# Fitting an antibody Fv to a helical face of a DUF4936 protein

The site on this DUF4936 family protein from Massilia posed a problem of mixed chemistry. Its largely helical surface set methionine, tyrosine, isoleucine and several alanines alongside acidic side chains. A binder had to cover the nonpolar patches without stranding the carboxylates, which are costly to take out of water.

Target sequence: MFDLYVYYKVRDENADALEMYLRIMQAEVGAATGVYGEIRHRPESKDGLRTWMEIYPGAGEGFEAALKAAVQEAGILPLIEDARHAEVFVEPEPCA

Starting antibody Fv: VH: EVKLEESGGGLVQPGGSMKLSCVASGFDISEYRMNWVRQSPEKGLEWVAEILTKANGYGTHYAESVKGRFTISRDDSKSSVYLQMNNLRPEDTGIYYCTRKVARLFPYWGQGTLVTVSA VL: DIVLTQSPASLAVSLGQRATISCRASESLLLPDLSLLNWFQQKPGQPPKLLIYSASDLLSGVPARFSGSGSGTDFSLNIHPMEEDDIAMYFCQQSYSQPTTFGGGTKLEIK

Structure prediction before any mutation:
């Protein structure tokens, strides 16, 4: 089990469309996997680009593959400026 | 600006054939699932066919009412989608729209091309 | 296939008043957080235009006088205040399961 953080840049003119499609995609992934994503933005835009963050808490085995397939099926990649960047975080192990 | 322009409709007799074309501009068609939806006075709006991207193996899906008679295809290098319609019936009469699908939504539609199947 | 039943088939509303159009689905359209029911407007000689997605979310650029409500199987489109520009056909559409299906439409006119 881990938390998955995915970030990328979005042009201001694509923000409304991407949010619409992304929320639907996240709902589909949530229904299929039990992992419901969230969306965050940096507060500022620079040169018409804003950093977005998707947050998937409590992901399990196979989640990254399911998310990759859902992103491809939804057709949202043309609305982001670059690649999706993923970072994996795990909970600290409790003392045994 | 996203634009979809259909062509190839007209009058055809029952049992005949017709091929519709849809030319896309303002986006890279190769990254999107493309669909045909038709509209008639009797049946209203009806989804007809879908073609997937290269990444999804160019898979196709058809409404039961057209399976075996219609073939959807694409040529990404020409930014085009096609609908080959064979063994046409009067109930295939309608306006045929080319649509782009994004995340289960159909936000972009062409102006449509009229197909009339009549003796 | 999921059947969408719209009512009424035809509706005449005075300028400035409220128009209400109903759509009922034969099965629930609910994913846990979203009902996958959309609304389209179609003016004569034009293709359908998406207005509302996921039951209640307005597309960018759609006037605030349009609103959608409902969940699961029962949905409504409201227009208040009614304007001349709103004379059109209105269709609900489900994107919950394949094949996507449409309601029979509601013709909206000025009384």
């Amino acid at each position: 089990m881990f938390d998955l953080y995915v970030y990328y840049k979005v042009r201001d003119e694509n923000a409304d469309a991407l949010e619409m499609y992304l929320r639907i995609m996240q709902a589909e992934v949530g229904a299929a996997t039990g992992v419901y994503g969230e969306i965050r933005h940096r507060p500022e835009s620079k040169d018409g680009l804003r950093t977005w963050m998707e947050i998937y808490p409590g992901a399990g085995e196979g989640f990254e593959a399911a998310l990759k397939a859902a992103v491809q099926e939804a057709g949202i990649l043309p609305l982001i400026e670059d690649a999706r960047h993923a970072e994996v975080f795990v909970e600290p192990e409790p003392c045994a | 600006e996203v634009k979809l322009e259909e062509s190839g409709g007209g009058l055809v007799q029952p049992g005949g054939s017709m091929k519709l074309s849809c030319v896309a501009s303002g986006f890279d068609i190769s990254e999107y699932r493309m669909n045909w939806v038709r509209q008639s006075p009797e049946k209203g709006l009806e989804w007809v066919a879908e073609i997937l991207t290269k990444a999804n193996g160019y898979g196709t899906h058809y409404a039961e009412s057209v399976k075996g008679r219609f073939t959807i295809s694409r040529d990404d290098s020409k930014s085009s989608v096609y609908l080959q319609m064979n063994n046409l019936r009067p109930e295939d009469t309608g306006i045929y729209y080319c649509t782009r699908k994004v995340a289960r939504l159909f936000p972009y539609w062409g102006q449509g091309t009229l197909v009339t199947v009549s003796a | 296939d999921i059947v969408l039943t719209q009512s009424p088939a035809s509706l005449a509303v005075s300028l400035g008043q409220r128009a209400t159009i109903s759509c009922r689905a034969s099965e629930s359209l609910l994913l846990p957080d979203l009902s996958l029911l959309n609304w389209f407007q179609q003016k004569p000689g034009q293709p359908p235009k998406l207005l509302i997605y996921s039951a209640s979310d307005l597309l960018s650029g759609v006037p605030a006088r349009f609103s959608g409500s409902g969940s699961g199987t029962d949905f409504s489109l409201n227009i208040h205040p009614m304007e001349e520009d709103d004379i059109a056909m209105y269709f609900c559409q489900q994107s919950y399961s394949q094949p996507t299906t449409f309601g029979g439409g509601t013709k909206l006119e000025i009384k």

All structures and effects on binding described here were a model's plausible guesses, and none was measured. Binder residues are marked HC (heavy chain) or LC (light chain), and unmarked residues belong to the target. Numbering runs sequentially along each chain. Each mutant was built on and compared with the current lead, initially the starting Fv.

1. The first mutant combined HC Asn56 to His with LC Leu31 to Ile. Its predicted affinity came out far behind that of the current lead. HC Asn56, in CDR-H2, had only grazed Gln72, whereas LC Leu31, in CDR-L1, had rested against Ala27, Glu28 and Ala31. Isoleucine branches closer to the backbone and may have fitted that helical surface poorly, but the mutant gave no reliable binding pose, so neither substitution could be singled out.

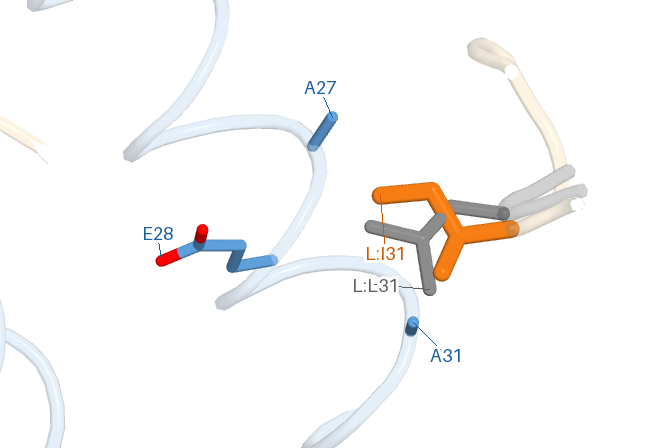
LC Leu31 to Ile beside Ala27, Glu28 and Ala31, with the old side chain gray, the new one orange and target residues blue, as in all the close-ups. Here and below, any dashes link polar atoms that lie close in one sampled model; some don't hold up in repeat predictions, and the text doesn't count them.

2. HC Arg104 to Lys was paired with LC Leu31 to Asp. What this did to predicted binding was reduce it sharply. HC Arg104, in CDR-H3, had lain against Glu28 and formed a salt bridge with it. Lysine kept the charge but lacked the broad guanidinium group, while aspartate put a negative charge where leucine had touched that same glutamate. Either could have hurt, and the model settled on no dependable pose.

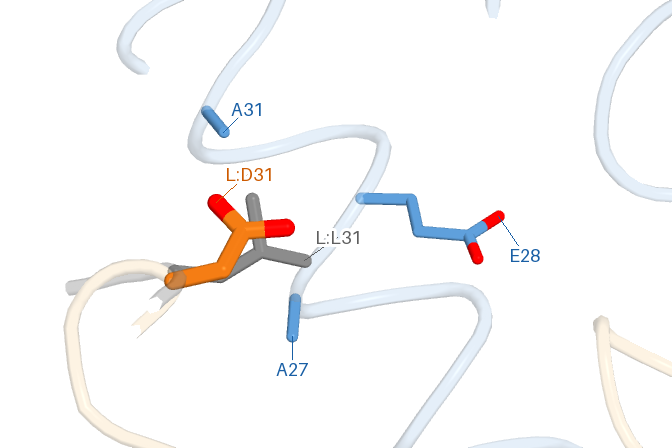
LC Leu31 to Asp beside Ala27, Glu28 and Ala31.

3. The next substitutions were HC Val102 to Ser and LC Leu59 to Ser. According to the structural model, they decreased binding. HC Ser102 still met Tyr21, as valine had, but LC Ser59, in CDR-L2, gave up leucine's contact with Met20, and LC Ser60 lost its hydrogen bond to Asp16. A new salt bridge from LC Asp57 to Arg23 and packing of HC Ala103 on Ala74 apparently did not compensate. Small polar side chains probably covered these nonpolar residues less well.

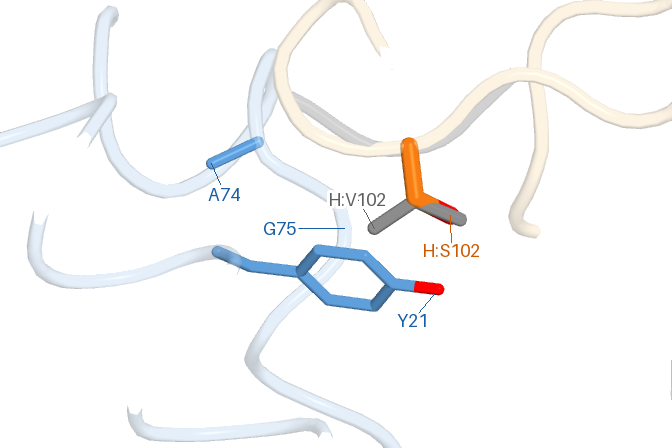
HC Val102 to Ser near Tyr21, Ala74 and Gly75.

4. This mutant carried HC Val102 to Ile and HC Leu105 to Phe. One would have expected it, from the model, to bind far more weakly than the current lead. Both positions lay in CDR-H3, with the valine on Tyr21 and the leucine against Met20, Tyr21 and Ile24. Enlarging both may have overfilled a snug region, although no trustworthy pose emerged to show this.

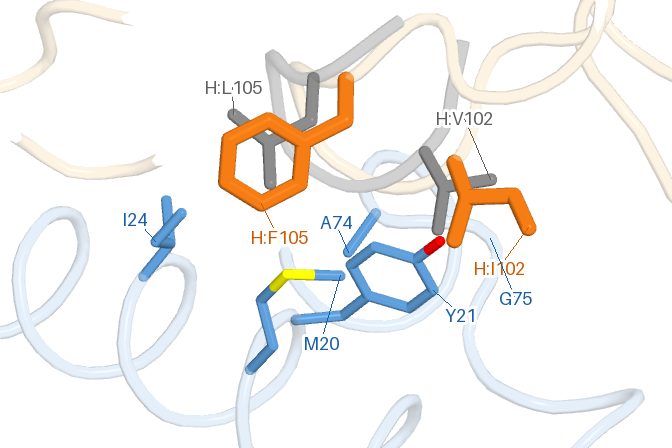
HC Leu105 to Phe and HC Val102 to Ile near Met20, Tyr21, Ile24, Ala74 and Gly75.

5. LC Ser54 to Lys, made alone, appeared strongly detrimental to predicted binding. The serine, in CDR-L2, had only brushed Ile24, and the lysine mutant could not be placed with confidence. A long, charged side chain may have been hard to accommodate beside that isoleucine and the positive Arg23. A position that made little contact was therefore not necessarily free to vary.

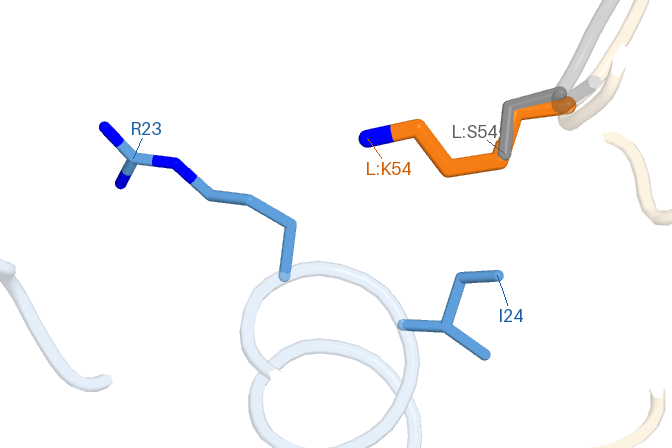
LC Ser54 to Lys near Arg23 and Ile24.

6. LC Leu59 to Phe was combined with LC Ser60 to Leu. The computed affinity came out about even with that of the current lead, which stayed in place. Phenylalanine kept the contact with Met20. LC Leu60 could not make serine's hydrogen bond to Asp16, but it packed against both Asp16 and Ala17. Added nonpolar contact may have offset the lost bond.

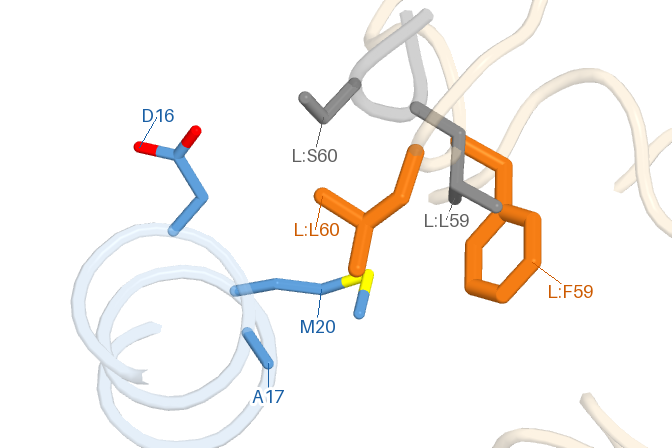
LC Ser60 to Leu and LC Leu59 to Phe near Asp16, Ala17 and Met20.

7. HC Glu31 to Tyr was made on its own in CDR-H1. Its effect on modelled binding was to improve it. Glutamate had touched Pro78, and tyrosine extended that contact to Leu77. An aromatic ring offers a broad face to leucine and proline, and it probably suited this nonpolar patch better than a carboxylate did. This mutant became the current lead.

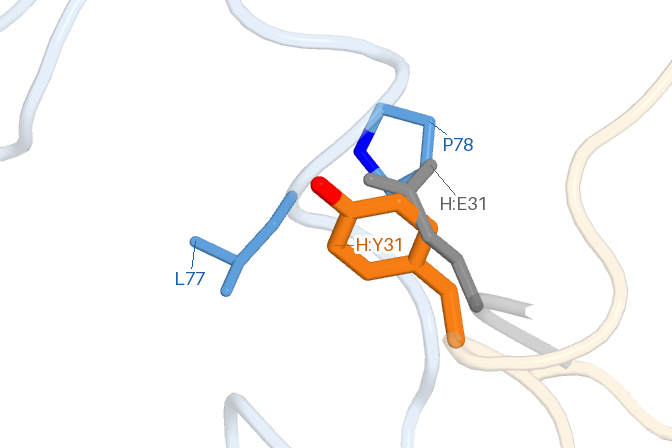
HC Glu31 to Tyr beside Leu77 and Pro78.

8. LC Pro32 to Thr and LC Leu59 to Val came next. According to the structural model, the pair increased binding. Proline, in CDR-L1, had contacted Tyr36, while threonine also reached Ala27 and Ala31. The shorter LC Val59 retained only a glancing contact with Met20. Broader coverage by threonine was the likelier explanation, but the substitutions were not tested separately. Both were carried forward.

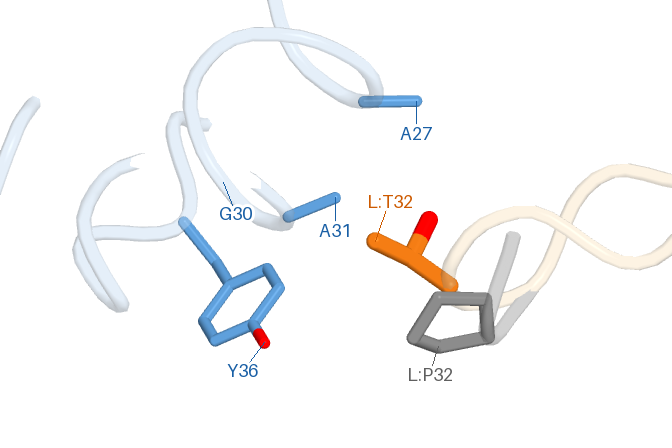
LC Pro32 to Thr near Ala27, Gly30, Ala31 and Tyr36.

9. This mutant joined HC Arg33 to Lys, HC Asn56 to Gly and LC Pro99 to Ala. It was expected to bind more tightly than the current lead. Lysine, in CDR-H1, preserved arginine's packing and salt bridge with Glu73. Neither HC position 56 nor LC position 99, in CDR-L3, touched the target consistently before or after. The contacts thus left the gain unexplained, and all three substitutions entered the current lead together.

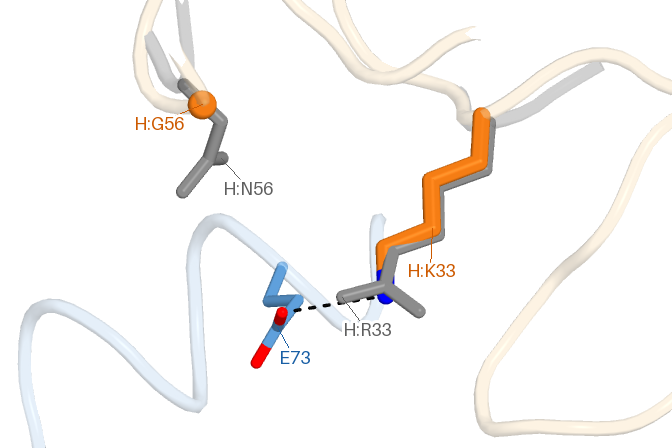
HC Arg33 to Lys and HC Asn56 to Gly, shown with Glu73.

10. HC Tyr31 to Thr together with LC Leu34 to Asn appeared highly detrimental to computed binding. HC Thr31 lost Leu77 and merely skimmed Gly75 and Pro78. LC Asn34 kept leucine's contact with Ala27 but not with Ile24. Elsewhere, LC Leu36 came against Ile24, and LC Thr32 gained a hydrogen bond to the Ala27 backbone. These gains seemed too small to repay thinner coverage of two nonpolar patches.

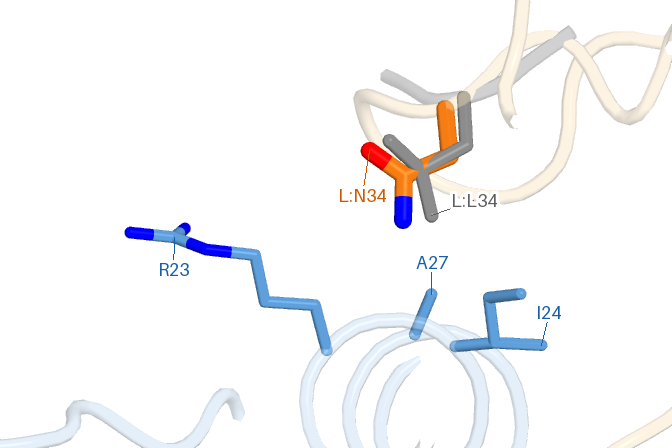
LC Leu34 to Asn near Arg23, Ile24 and Ala27.

11. With LC Ser35 to Asp, predicted affinity came out roughly level with the current lead. Neither side chain made lasting contact with the target from this CDR-L1 position, so the added charge presumably stayed in water. The substitution was not kept.

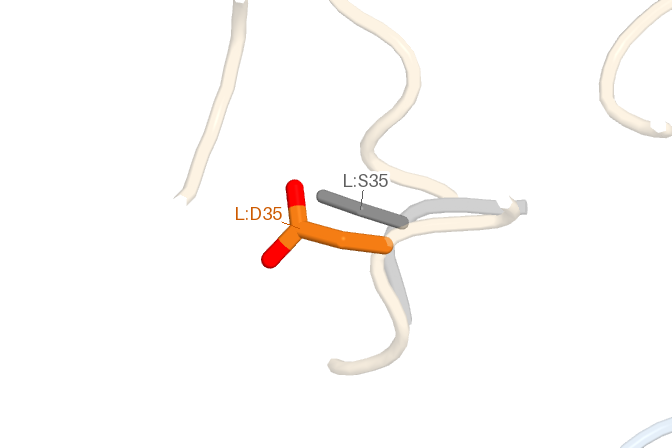
LC Ser35 to Asp, with no target residue close enough to be drawn.

12. HC Val102 to Leu was paired with LC Ser60 to Lys. The modelled effect on binding was a large reduction. Leucine still packed on Tyr21, and lysine exchanged serine's hydrogen bond for a salt bridge to Asp16, but HC Tyr31 lost contact with Leu77. The longer side chains may have shifted how the Fv sat, though their separate effects were unknown. A new salt bridge did not guarantee a better prediction.

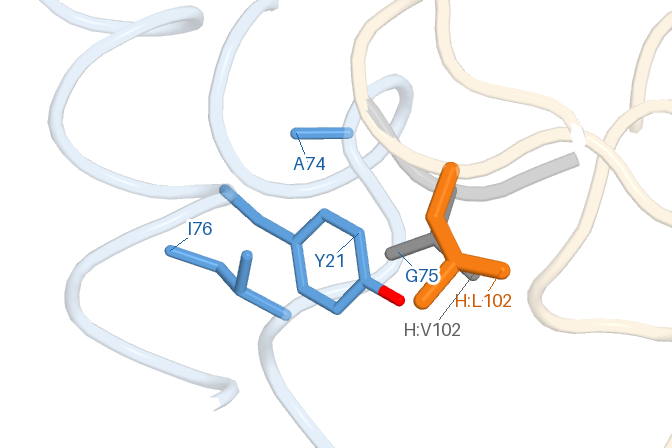
HC Val102 to Leu near Tyr21, Ala74, Gly75 and Ile76.

13. LC Tyr53 to Lys altered a framework residue. According to the structural model, it greatly decreased binding. Lysine still touched Met20, as tyrosine had, but LC Ser60 lost both its hydrogen bond and its packing with Asp16. A flexible, charged chain was probably a poor replacement for a ring that covered methionine and may have steadied the adjoining CDR-L2.

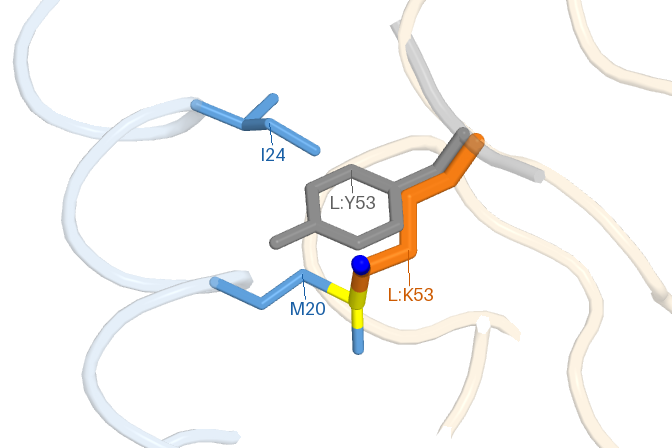
LC Tyr53 to Lys near Met20 and Ile24.

14. This mutant combined HC Tyr32 to Leu, HC Ala55 to Thr and LC Thr32 to Ile. The model led one to expect weaker binding than with the current lead. HC Leu32 kept tyrosine's contact with Gly75 but lost Pro78, and LC Ile32 kept Ala31 and Tyr36 but lost Ala27. HC Thr55, like alanine, scarcely reached Gln72. Either lost contact could have accounted for the decline.

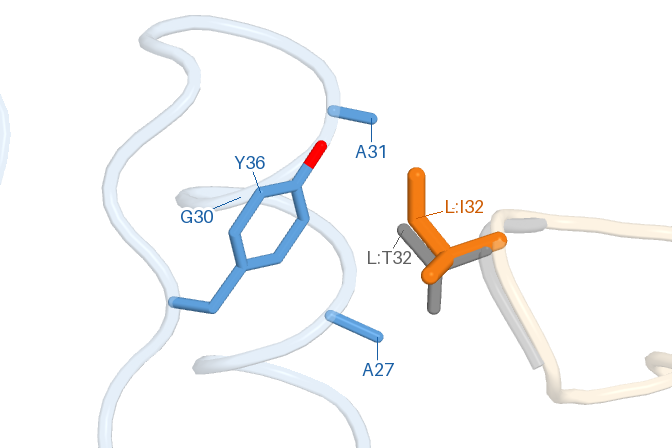
LC Thr32 to Ile near Ala27, Gly30, Ala31 and Tyr36.

15. LC Val59 to Tyr appeared inconsequential for predicted binding and was not kept. Tyrosine restored fuller packing on Met20. However, HC Lys33 lost its salt bridge to Glu73, HC Pro107 left Tyr21, and LC Ser60 lost its hydrogen bond to Asp16. The local gain may have been cancelled by those losses.

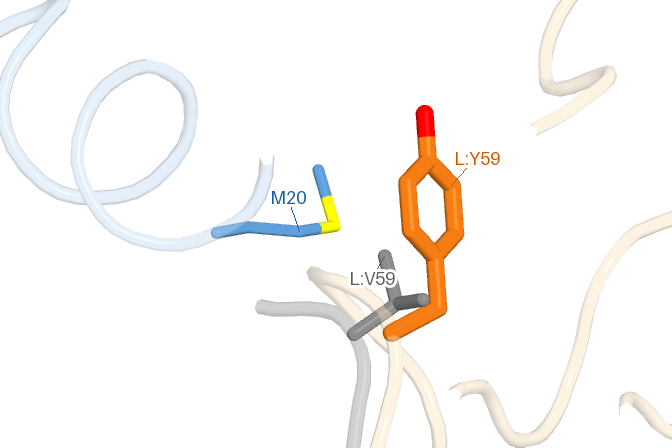
LC Val59 to Tyr beside Met20.

The best design was mutant 9. It carried HC Glu31 to Tyr, Arg33 to Lys and Asn56 to Gly, with LC Pro32 to Thr, Leu59 to Val and Pro99 to Ala. It was predicted to bind far better than the starting Fv, and its interface was modelled with confidence.

Final Fv: VH: EVKLEESGGGLVQPGGSMKLSCVASGFDISYYKMNWVRQSPEKGLEWVAEILTKAGGYGTHYAESVKGRFTISRDDSKSSVYLQMNNLRPEDTGIYYCTRKVARLFPYWGQGTLVTVSA VL: DIVLTQSPASLAVSLGQRATISCRASESLLLTDLSLLNWFQQKPGQPPKLLIYSASDLVSGVPARFSGSGSGTDFSLNIHPMEEDDIAMYFCQQSYSQATTFGGGTKLEIK

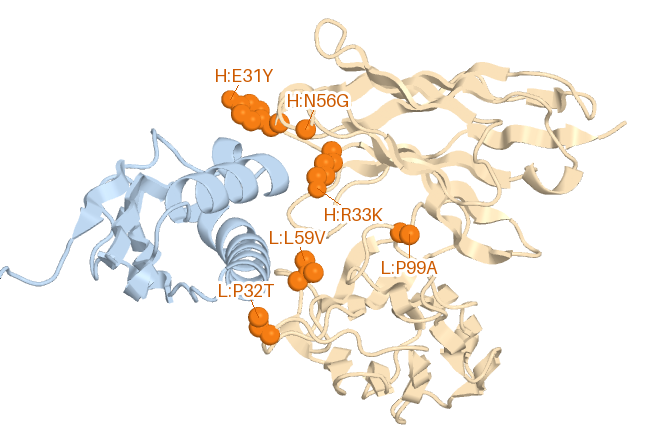
The whole final complex, with the target pale blue, the binder pale orange and side chains that differ from the start as orange spheres.

The predictions favored a nonpolar core on Met20, Tyr21 and Ile24, supplied by HC Val102, Ala103, Leu105 and Pro107 with LC Leu34 and Tyr53. HC Ala103 also anchored CDR-H3 through a backbone hydrogen bond to Ala74. Beside this core, they favored aromatic rings at HC 31 and 32 over the stretch from Gly75 to Pro78, and LC Leu31 and Thr32 around Ala27 and Ala31, with the threonine reaching Tyr36. The acids were met by positive side chains, HC Lys33 for Glu73 and HC Arg104 for Glu28, and by the hydroxyl of LC Ser60 for Asp16. LC 35 tolerated aspartate, and LC 59 accepted several hydrophobic or aromatic shapes.

The clearest substitutions to avoid were lysines at LC 53 and 54, each of which lowered predicted binding by itself. Every mutant that replaced HC Val102 or LC Leu31 also fared worse, though always alongside another substitution. Overall, the predictions favored close-fitting cover for the nonpolar patches, with positive charge placed where it could pair with a glutamate.